Target, a DUF3310 domain-containing protein from Pseudomonadota: MKFNELQNINELTTYVESTYSKHYASANGVQSMDLISASGLGLDFCLGNVLKYASRYGKKNGANREDLMKIMHYTLLAINEHDLKESDNET

Starting design, a 67-residue minibinder: SLEEDERLERSARDFLEEYEADYEDYAETSGDSPVAEIIERTYERVAGALREMIREFGERIRRRRRQ

The predicted pose of the binder on its target:
Amino acid sequence: MKFNELQNINELTTYVESTYSKHYASANGVQSMDLISASGLGLDFCLGNVLKYASRYGKKNGANREDLMKIMHYTLLAINEHDLKESDNET
Amino acid sequence: SLEEDERLERSARDFLEEYEADYEDYAETSGDSPVAEIIERTYERVAGALREMIREFGERIRRRRRQ
């Protein structure tokens, strides 16, 4: 792909998997997402973080590639939150 | 169970602490803009919900310890 889309998708996969390692797959991270989702604010939280990391890019620590990975990760979580709402409405 | 409530309360506290630190770091340089207002309102809503959950878990833990 001309803009390295496949390579970046593969890196995102690796990045996401790394957040599930024994040291990073904390009950706090995954379980706290469940808690936020249960309060009805899951989508808002994810989109808020997308906005935050986008607005922060290039200001702290220069051009931080990890902030771009975080934006993509929170967007994936936002899709999941969106789909949960669709499932709840269909039941 | 008491153990589950204690775990959930600790998880919510740890998440809130990280979330507050992330927001404070962002807010140092955010300025006043419509985007900054959205981020602030989102932070207030989410942090508020976490604080309420922590309060509710704490109350359940105290009740179960008395039993």
């Amino acid at each position: 792909m001309k803009f390295n889309e496949l390579q970046n998708i593969n890196e995102l996969t690796t990045y996401v998997e790394s957040t599930y390692s024994k040291h990073y797959a904390s009950a706090n991270g995954v379980q706290s997402m469940d808690l936020i989702s249960a309060s009805g604010l899951g989508l808002d939280f994810c989109l808020g973080n997308v906005l935050k990391y986008a607005s922060r890019y290039g200001k702290k620590n220069g051009a931080n590639r990890e902030d771009l990975m975080k934006i993509m990760h929170y967007t994936l979580l936002a899709i999941n939150e969106h789909d949960l709402k669709e499932s709840d409405n269909e039941t | 169970s008491l153990e589950e409530d204690e775990r959930l309360e600790r998880s919510a506290r740890d998440f809130l602490e990280e979330y507050e630190a992330d927001y404070e770091d962002y807010a140092e340089t955010s300025g006043d803009s419509p985007v900054a207002e959205i981020i602030e309102r989102t932070y207030e809503r989410v942090a508020g919900a976490l604080r309420e959950m922590i309060r509710e878990f704490g109350e359940r833990i105290r009740r179960r310890r008395r039993q």

The target site was mostly helical, with a hydrophobic patch (L35, I36, L41, F45) followed by a basic stretch (K52, R56, and the loop residues K59 and K60). From the starting binder's first helix, F15 and Y19 lay against the patch, while D22 and D25 formed salt bridges to the basic stretch. Its second helix covered the patch with V46, L50, M53 and F57, set I39 against the target's L51 and K52, and paired R45 with the target's D44. All structures and outcomes here came from computer prediction, and none were tested experimentally.

The first step, A49→I, was predicted to impair binding. The binder's A49, in the second helix, had only grazed the target's S39 and L41, and with isoleucine the complex could not be modeled reliably. The position may have lacked room for a branched side chain. The starting sequence remained the working design.

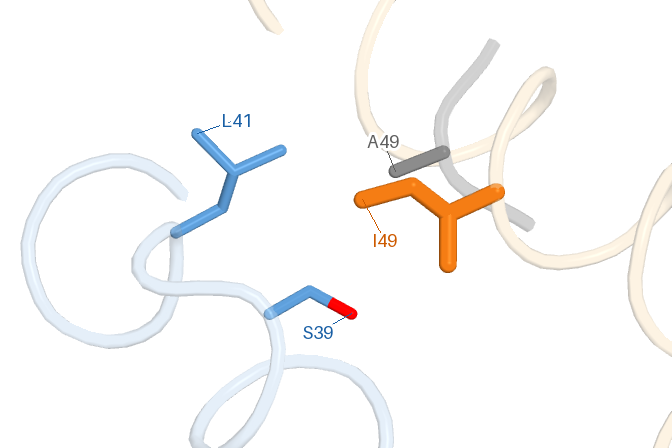
A49→I beside the target's S39 and L41, with the old side chain gray, the new one orange and target residues blue. Throughout, dashed lines are the polar contacts of just the one model drawn; the text follows the consensus of the predictions, so the two can differ.

Modeling suggested that, upon V46→M, the binder lost affinity. Methionine rested on the target's L41 and F45 as valine had, and the binder's A12 and L50 even picked up the target's L35. The contacts did not explain the loss, and valine stayed.

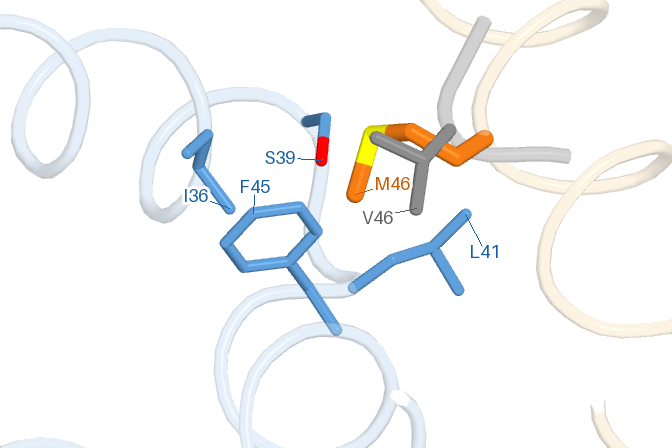
V46→M with the target's I36, S39, L41 and F45.

For F57→M, late in the second helix, the predicted consequence for complex formation was negligible. Both side chains leaned on the target's L35, so an aromatic ring seemed unnecessary there. The change was not kept.

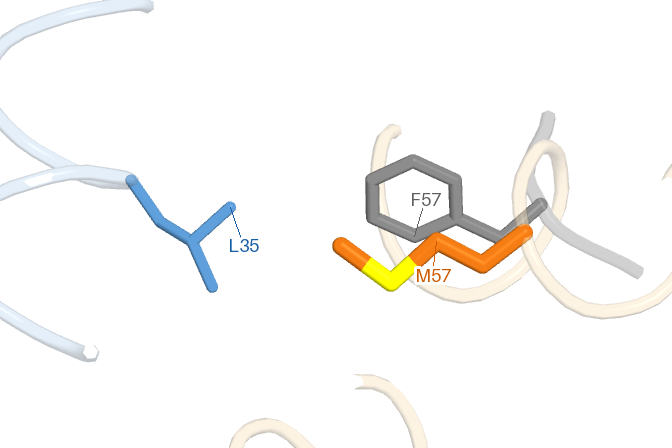
F57→M next to the target's L35.

Relative to the working design, T42→H made the predicted interaction weaker. The threonine, midway along the second helix, had brushed the target's D44, F45 and G48, whereas histidine left the binder's placement uncertain. A ring may have been too bulky so close to the target helix, and it was dropped.

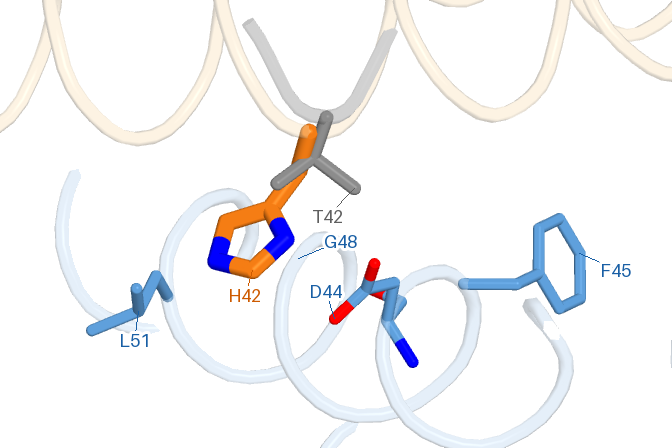
T42→H facing the target's D44, F45, G48 and L51.

Together, L8→F, D25→N and R45→Y were predicted to impair binding severely. The binder's L8 had been only just in reach of the target's L35, but D25 had formed salt bridges with the target's R56 and K60, and R45 had paired with D44 while lying on L41. No dependable complex emerged afterward. Losing those charges was a plausible cause, though no single change could be blamed, and all three were discarded.

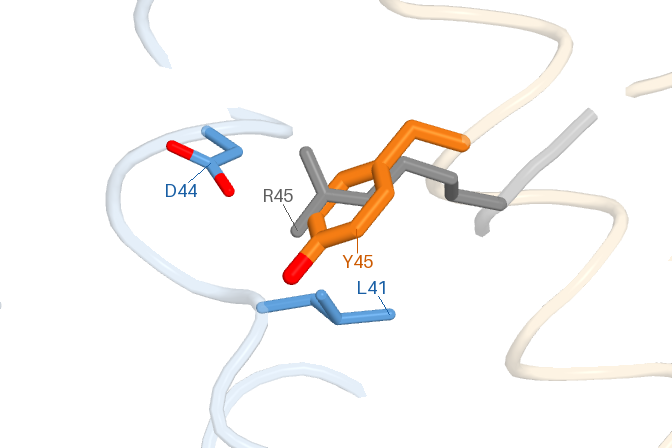
R45→Y with the target's L41 and D44.

With S30→V, at the end of the first helix, modeling suggested that the binder gained affinity. Serine had made no lasting contact, while valine settled against the target's R56. The binder's Y26 also gained packing on R56 and a hydrogen bond to S55, and its T29 reached the target's K59. Arginine has a hydrocarbon stem beneath its charged tip, which likely suited a small nonpolar neighbor. This became the working design.

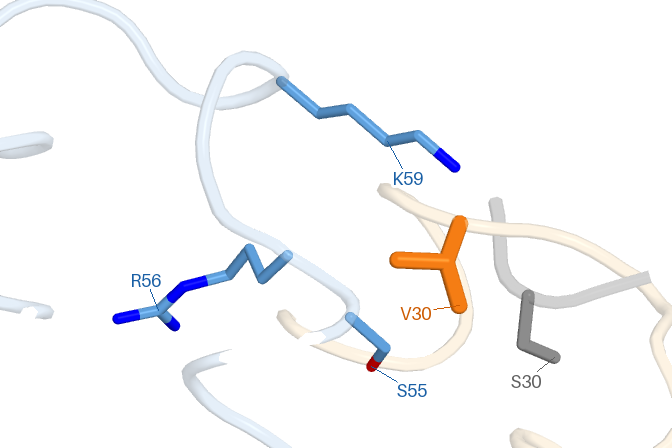
S30→V near the target's S55, R56 and K59.

V46→A brought a large predicted loss in complex formation. Valine had sat on the target's L41 and F45, and with alanine no convincing bound arrangement was found. The shorter side chain presumably left the hydrophobic patch underfilled. Since methionine had also fared worse, valine's compact shape seemed to matter, and it was retained.

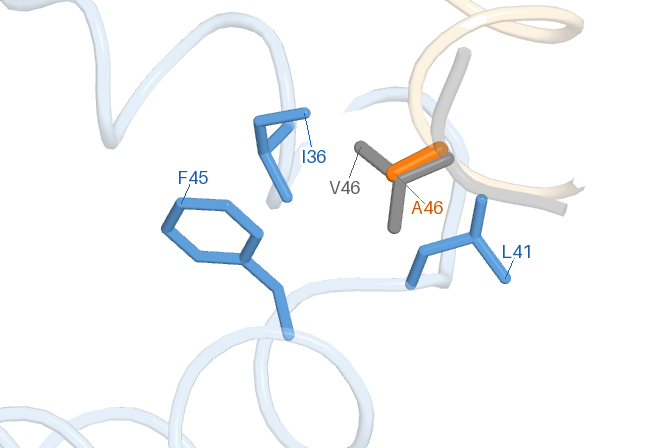
V46→A opposite the target's I36, L41 and F45.

F57→S left the predicted interaction about as strong as in the working design. By then the phenylalanine had no persistent target contact, and serine made none either, although the binder's I39 gained one with the target's G48. Position 57 appeared peripheral, and the change was not adopted.

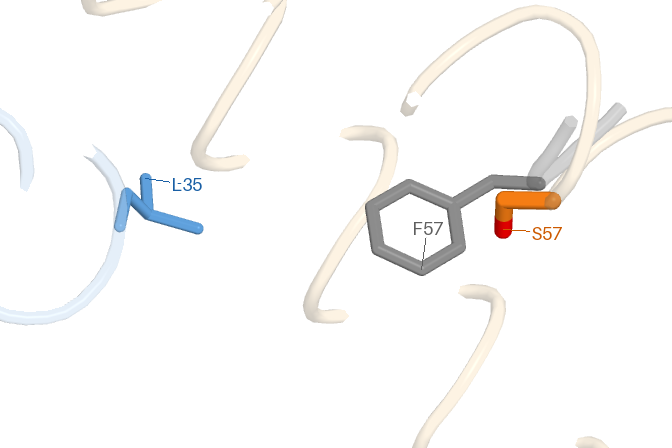
F57→S and the target's L35.

M53→Q, in the second helix, was predicted to improve binding. Methionine had lain against the target's L35 and S39. Glutamine kept the packing on L35 and added hydrogen bonds to that residue's backbone and to S39, while the binder's V46 and L50 closed on the target's I36. An amide of similar length seemed to suit this polar rim of the patch, and it joined the working design.

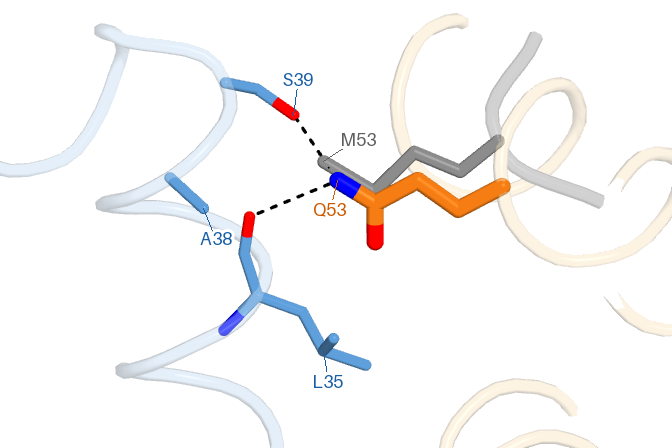
M53→Q with the target's L35, A38 and S39.

Upon Y19→E, the modeled binder lost affinity. Glutamate still touched the target's F45 from the first helix, as tyrosine had, but the binder's L50 came away from the target's I36. A carboxylate may have been a poor neighbor for the electron-rich face of an aromatic ring. Tyrosine was left in place.

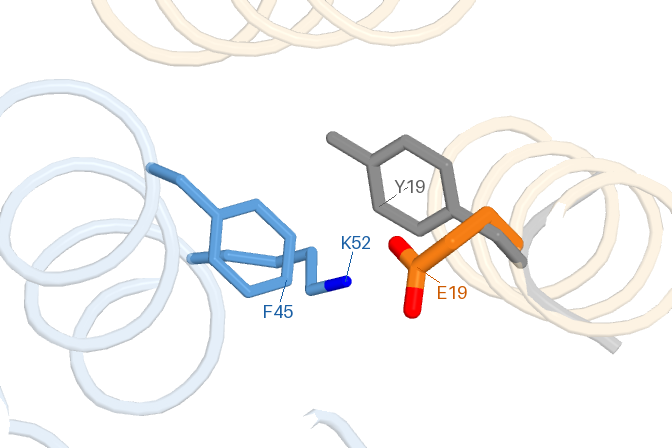
Y19→E with the target's F45 and K52.

The computed effect of V30→N on complex formation was a loss. Asparagine traded valine's packing on the target's R56 for a hydrogen bond to K59. The binder's D25 lost its salt bridge to R56, and Y26 let go of both S55 and R56. The new bond apparently could not replace that network, so valine stayed.

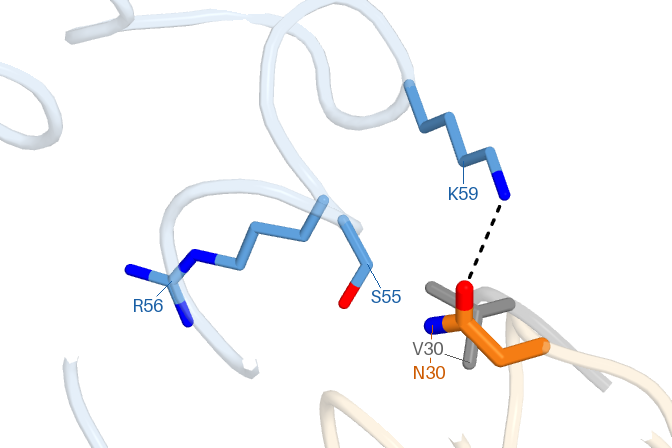
V30→N among the target's S55, R56 and K59.

Compared with the working design, V30→W weakened the predicted interaction. Tryptophan covered the target's K59 as well as R56, but the binder's D25 lost its salt bridges to R56 and K60, and its D22 lost a hydrogen bond to the target's Y53. The large ring probably displaced these polar pairs, suggesting that the position needed to be small as well as nonpolar. It was rejected.

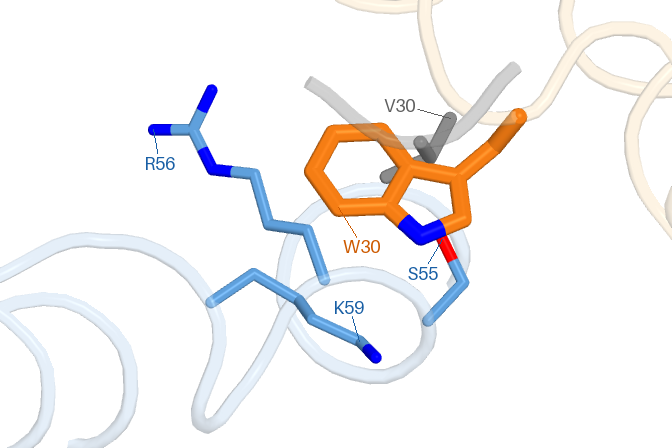
V30→W alongside the target's S55, R56 and K59.

The combination of F15→L, I39→V and T42→V was predicted to improve binding. Leucine held the target's S32 and I36 but gave up phenylalanine's contacts with G29 and F45. The binder's V39 stayed on the target's L51 and K52, and V42 turned threonine's glancing contact with G48 into real packing. Elsewhere the binder's V35 met the target's S55, while the contacts of its D22 with Y53 and its L50 with I36 disappeared. Compact nonpolar side chains may have let the helices sit closer, but the contributions could not be separated. All three were carried forward.

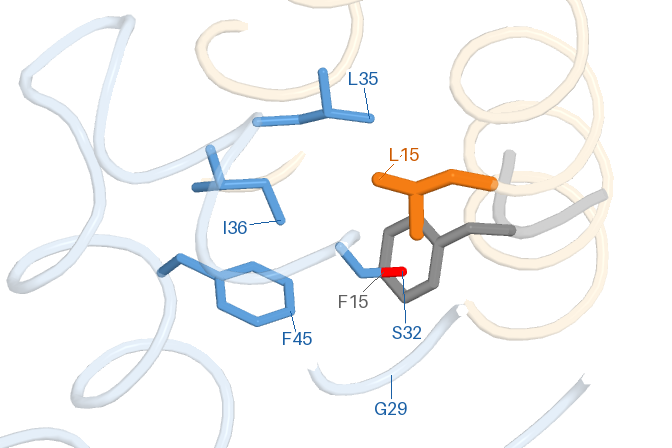
F15→L with the target's G29, S32, L35, I36 and F45.

Modeling indicated that V39→L cost the binder much of its affinity. Leucine reached the target's G48 in addition to L51 and K52, but the binder's V35, V42 and V46 lost their respective holds on the target's S55, G48 and I36. Leucine branches farther from the backbone than valine or the original isoleucine, and may have propped the second helix away from the target. The working design kept valine.

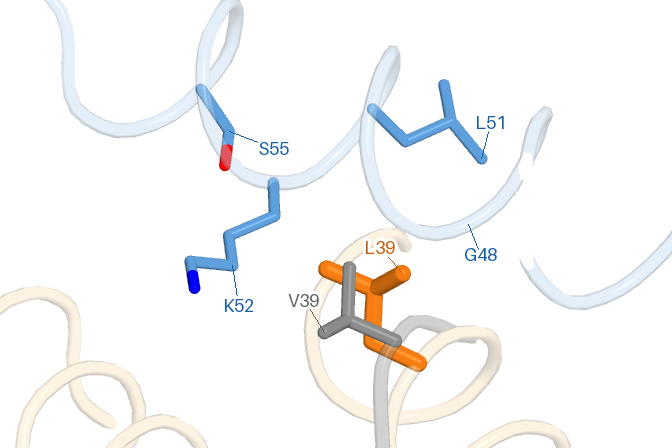
V39→L against the target's G48, L51, K52 and S55.

For D25→S, V30→S and V42→H together, the predicted consequence was a large loss. S25 could not hold the target's R56 and K60, and S30 only skimmed R56 and K59. H42 lay on the target's D44 and G48 and hydrogen-bonded to the D44 backbone. The binder's L15 and E18 found new contacts around the target's S26 and A27, but its T29, V35 and V46 lost the target's K59, S55 and I36, as if the binder had shifted. The damage could not be assigned to one change, and none was kept.

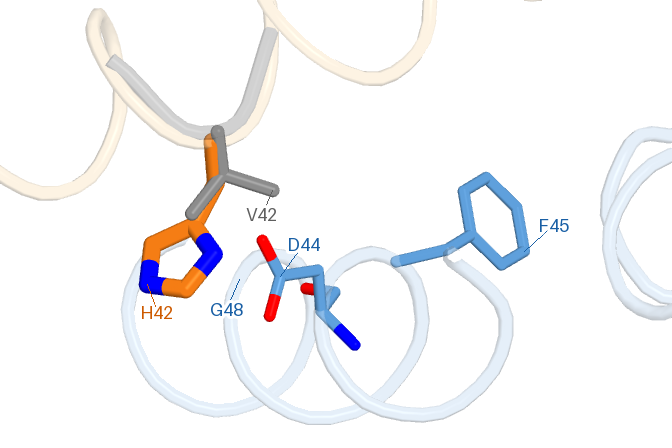
V42→H with the target's D44, F45 and G48.

Relative to the working design, Y19→K made the predicted interaction stronger. Lysine rested on the target's F45 as tyrosine had. The binder's Y43 gained hydrogen bonds to the target's N49 and K52 and packed on K52, although its V46 lost the target's L41. Because glutamate had fared worse here in an earlier design, positive charge may have suited the aromatic neighbor, or the benefit may have come indirectly through Y43. The change was kept.

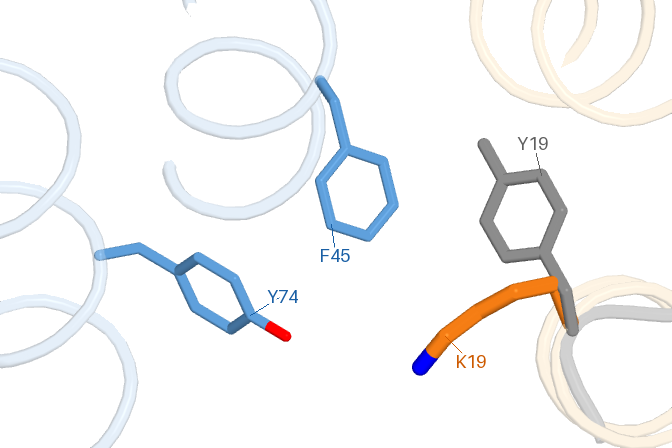
Y19→K near the target's F45 and Y74.

This was the best design overall, carrying F15→L, Y19→K, S30→V, I39→V, T42→V and M53→Q. It had a confidently modeled interface and was predicted to bind far better than the start.

Final design: SLEEDERLERSARDLLEEKEADYEDYAETVGDSPVAEIVERVYERVAGALREQIREFGERIRRRRRQ

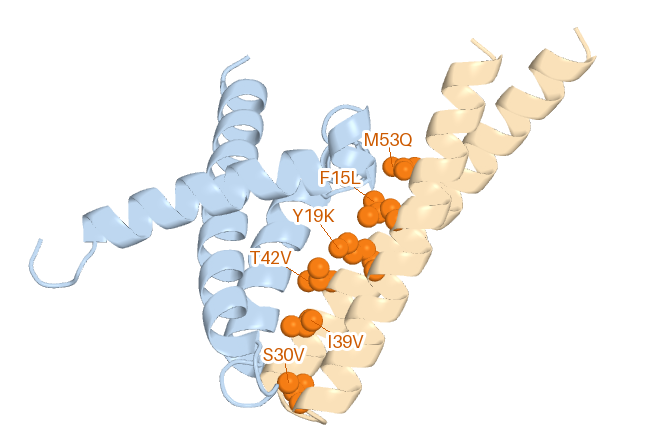
The final complex, with the target pale blue, the binder pale orange and side chains that differ from the start as orange spheres.

Against this target, the predictions favored compact nonpolar side chains along the binder's second helix: V39 on the target's L51 and K52, V42 over G48, and V46 on I36 and F45. Leucine at 15 accompanied them, though it and the valines at 39 and 42 were only introduced together. At the edges, they favored a small hydrophobe at binder position 30 against the target's R56, glutamine at 53 for hydrogen bonds to L35 and S39, and lysine at 19 beside F45. The binder's Y26 and Y43 supplied both packing and hydrogen bonds, while position 57 mattered little.

The binder's D25 and R45 looked worth preserving for their salt bridges, though neither was changed alone. The predictions disfavored leucine at 39, histidine at 42, alanine or methionine at 46, isoleucine at 49, glutamate at 19, and polar or bulky residues at 30. Extra contact at one position tended not to pay when it cost the neighboring residues theirs.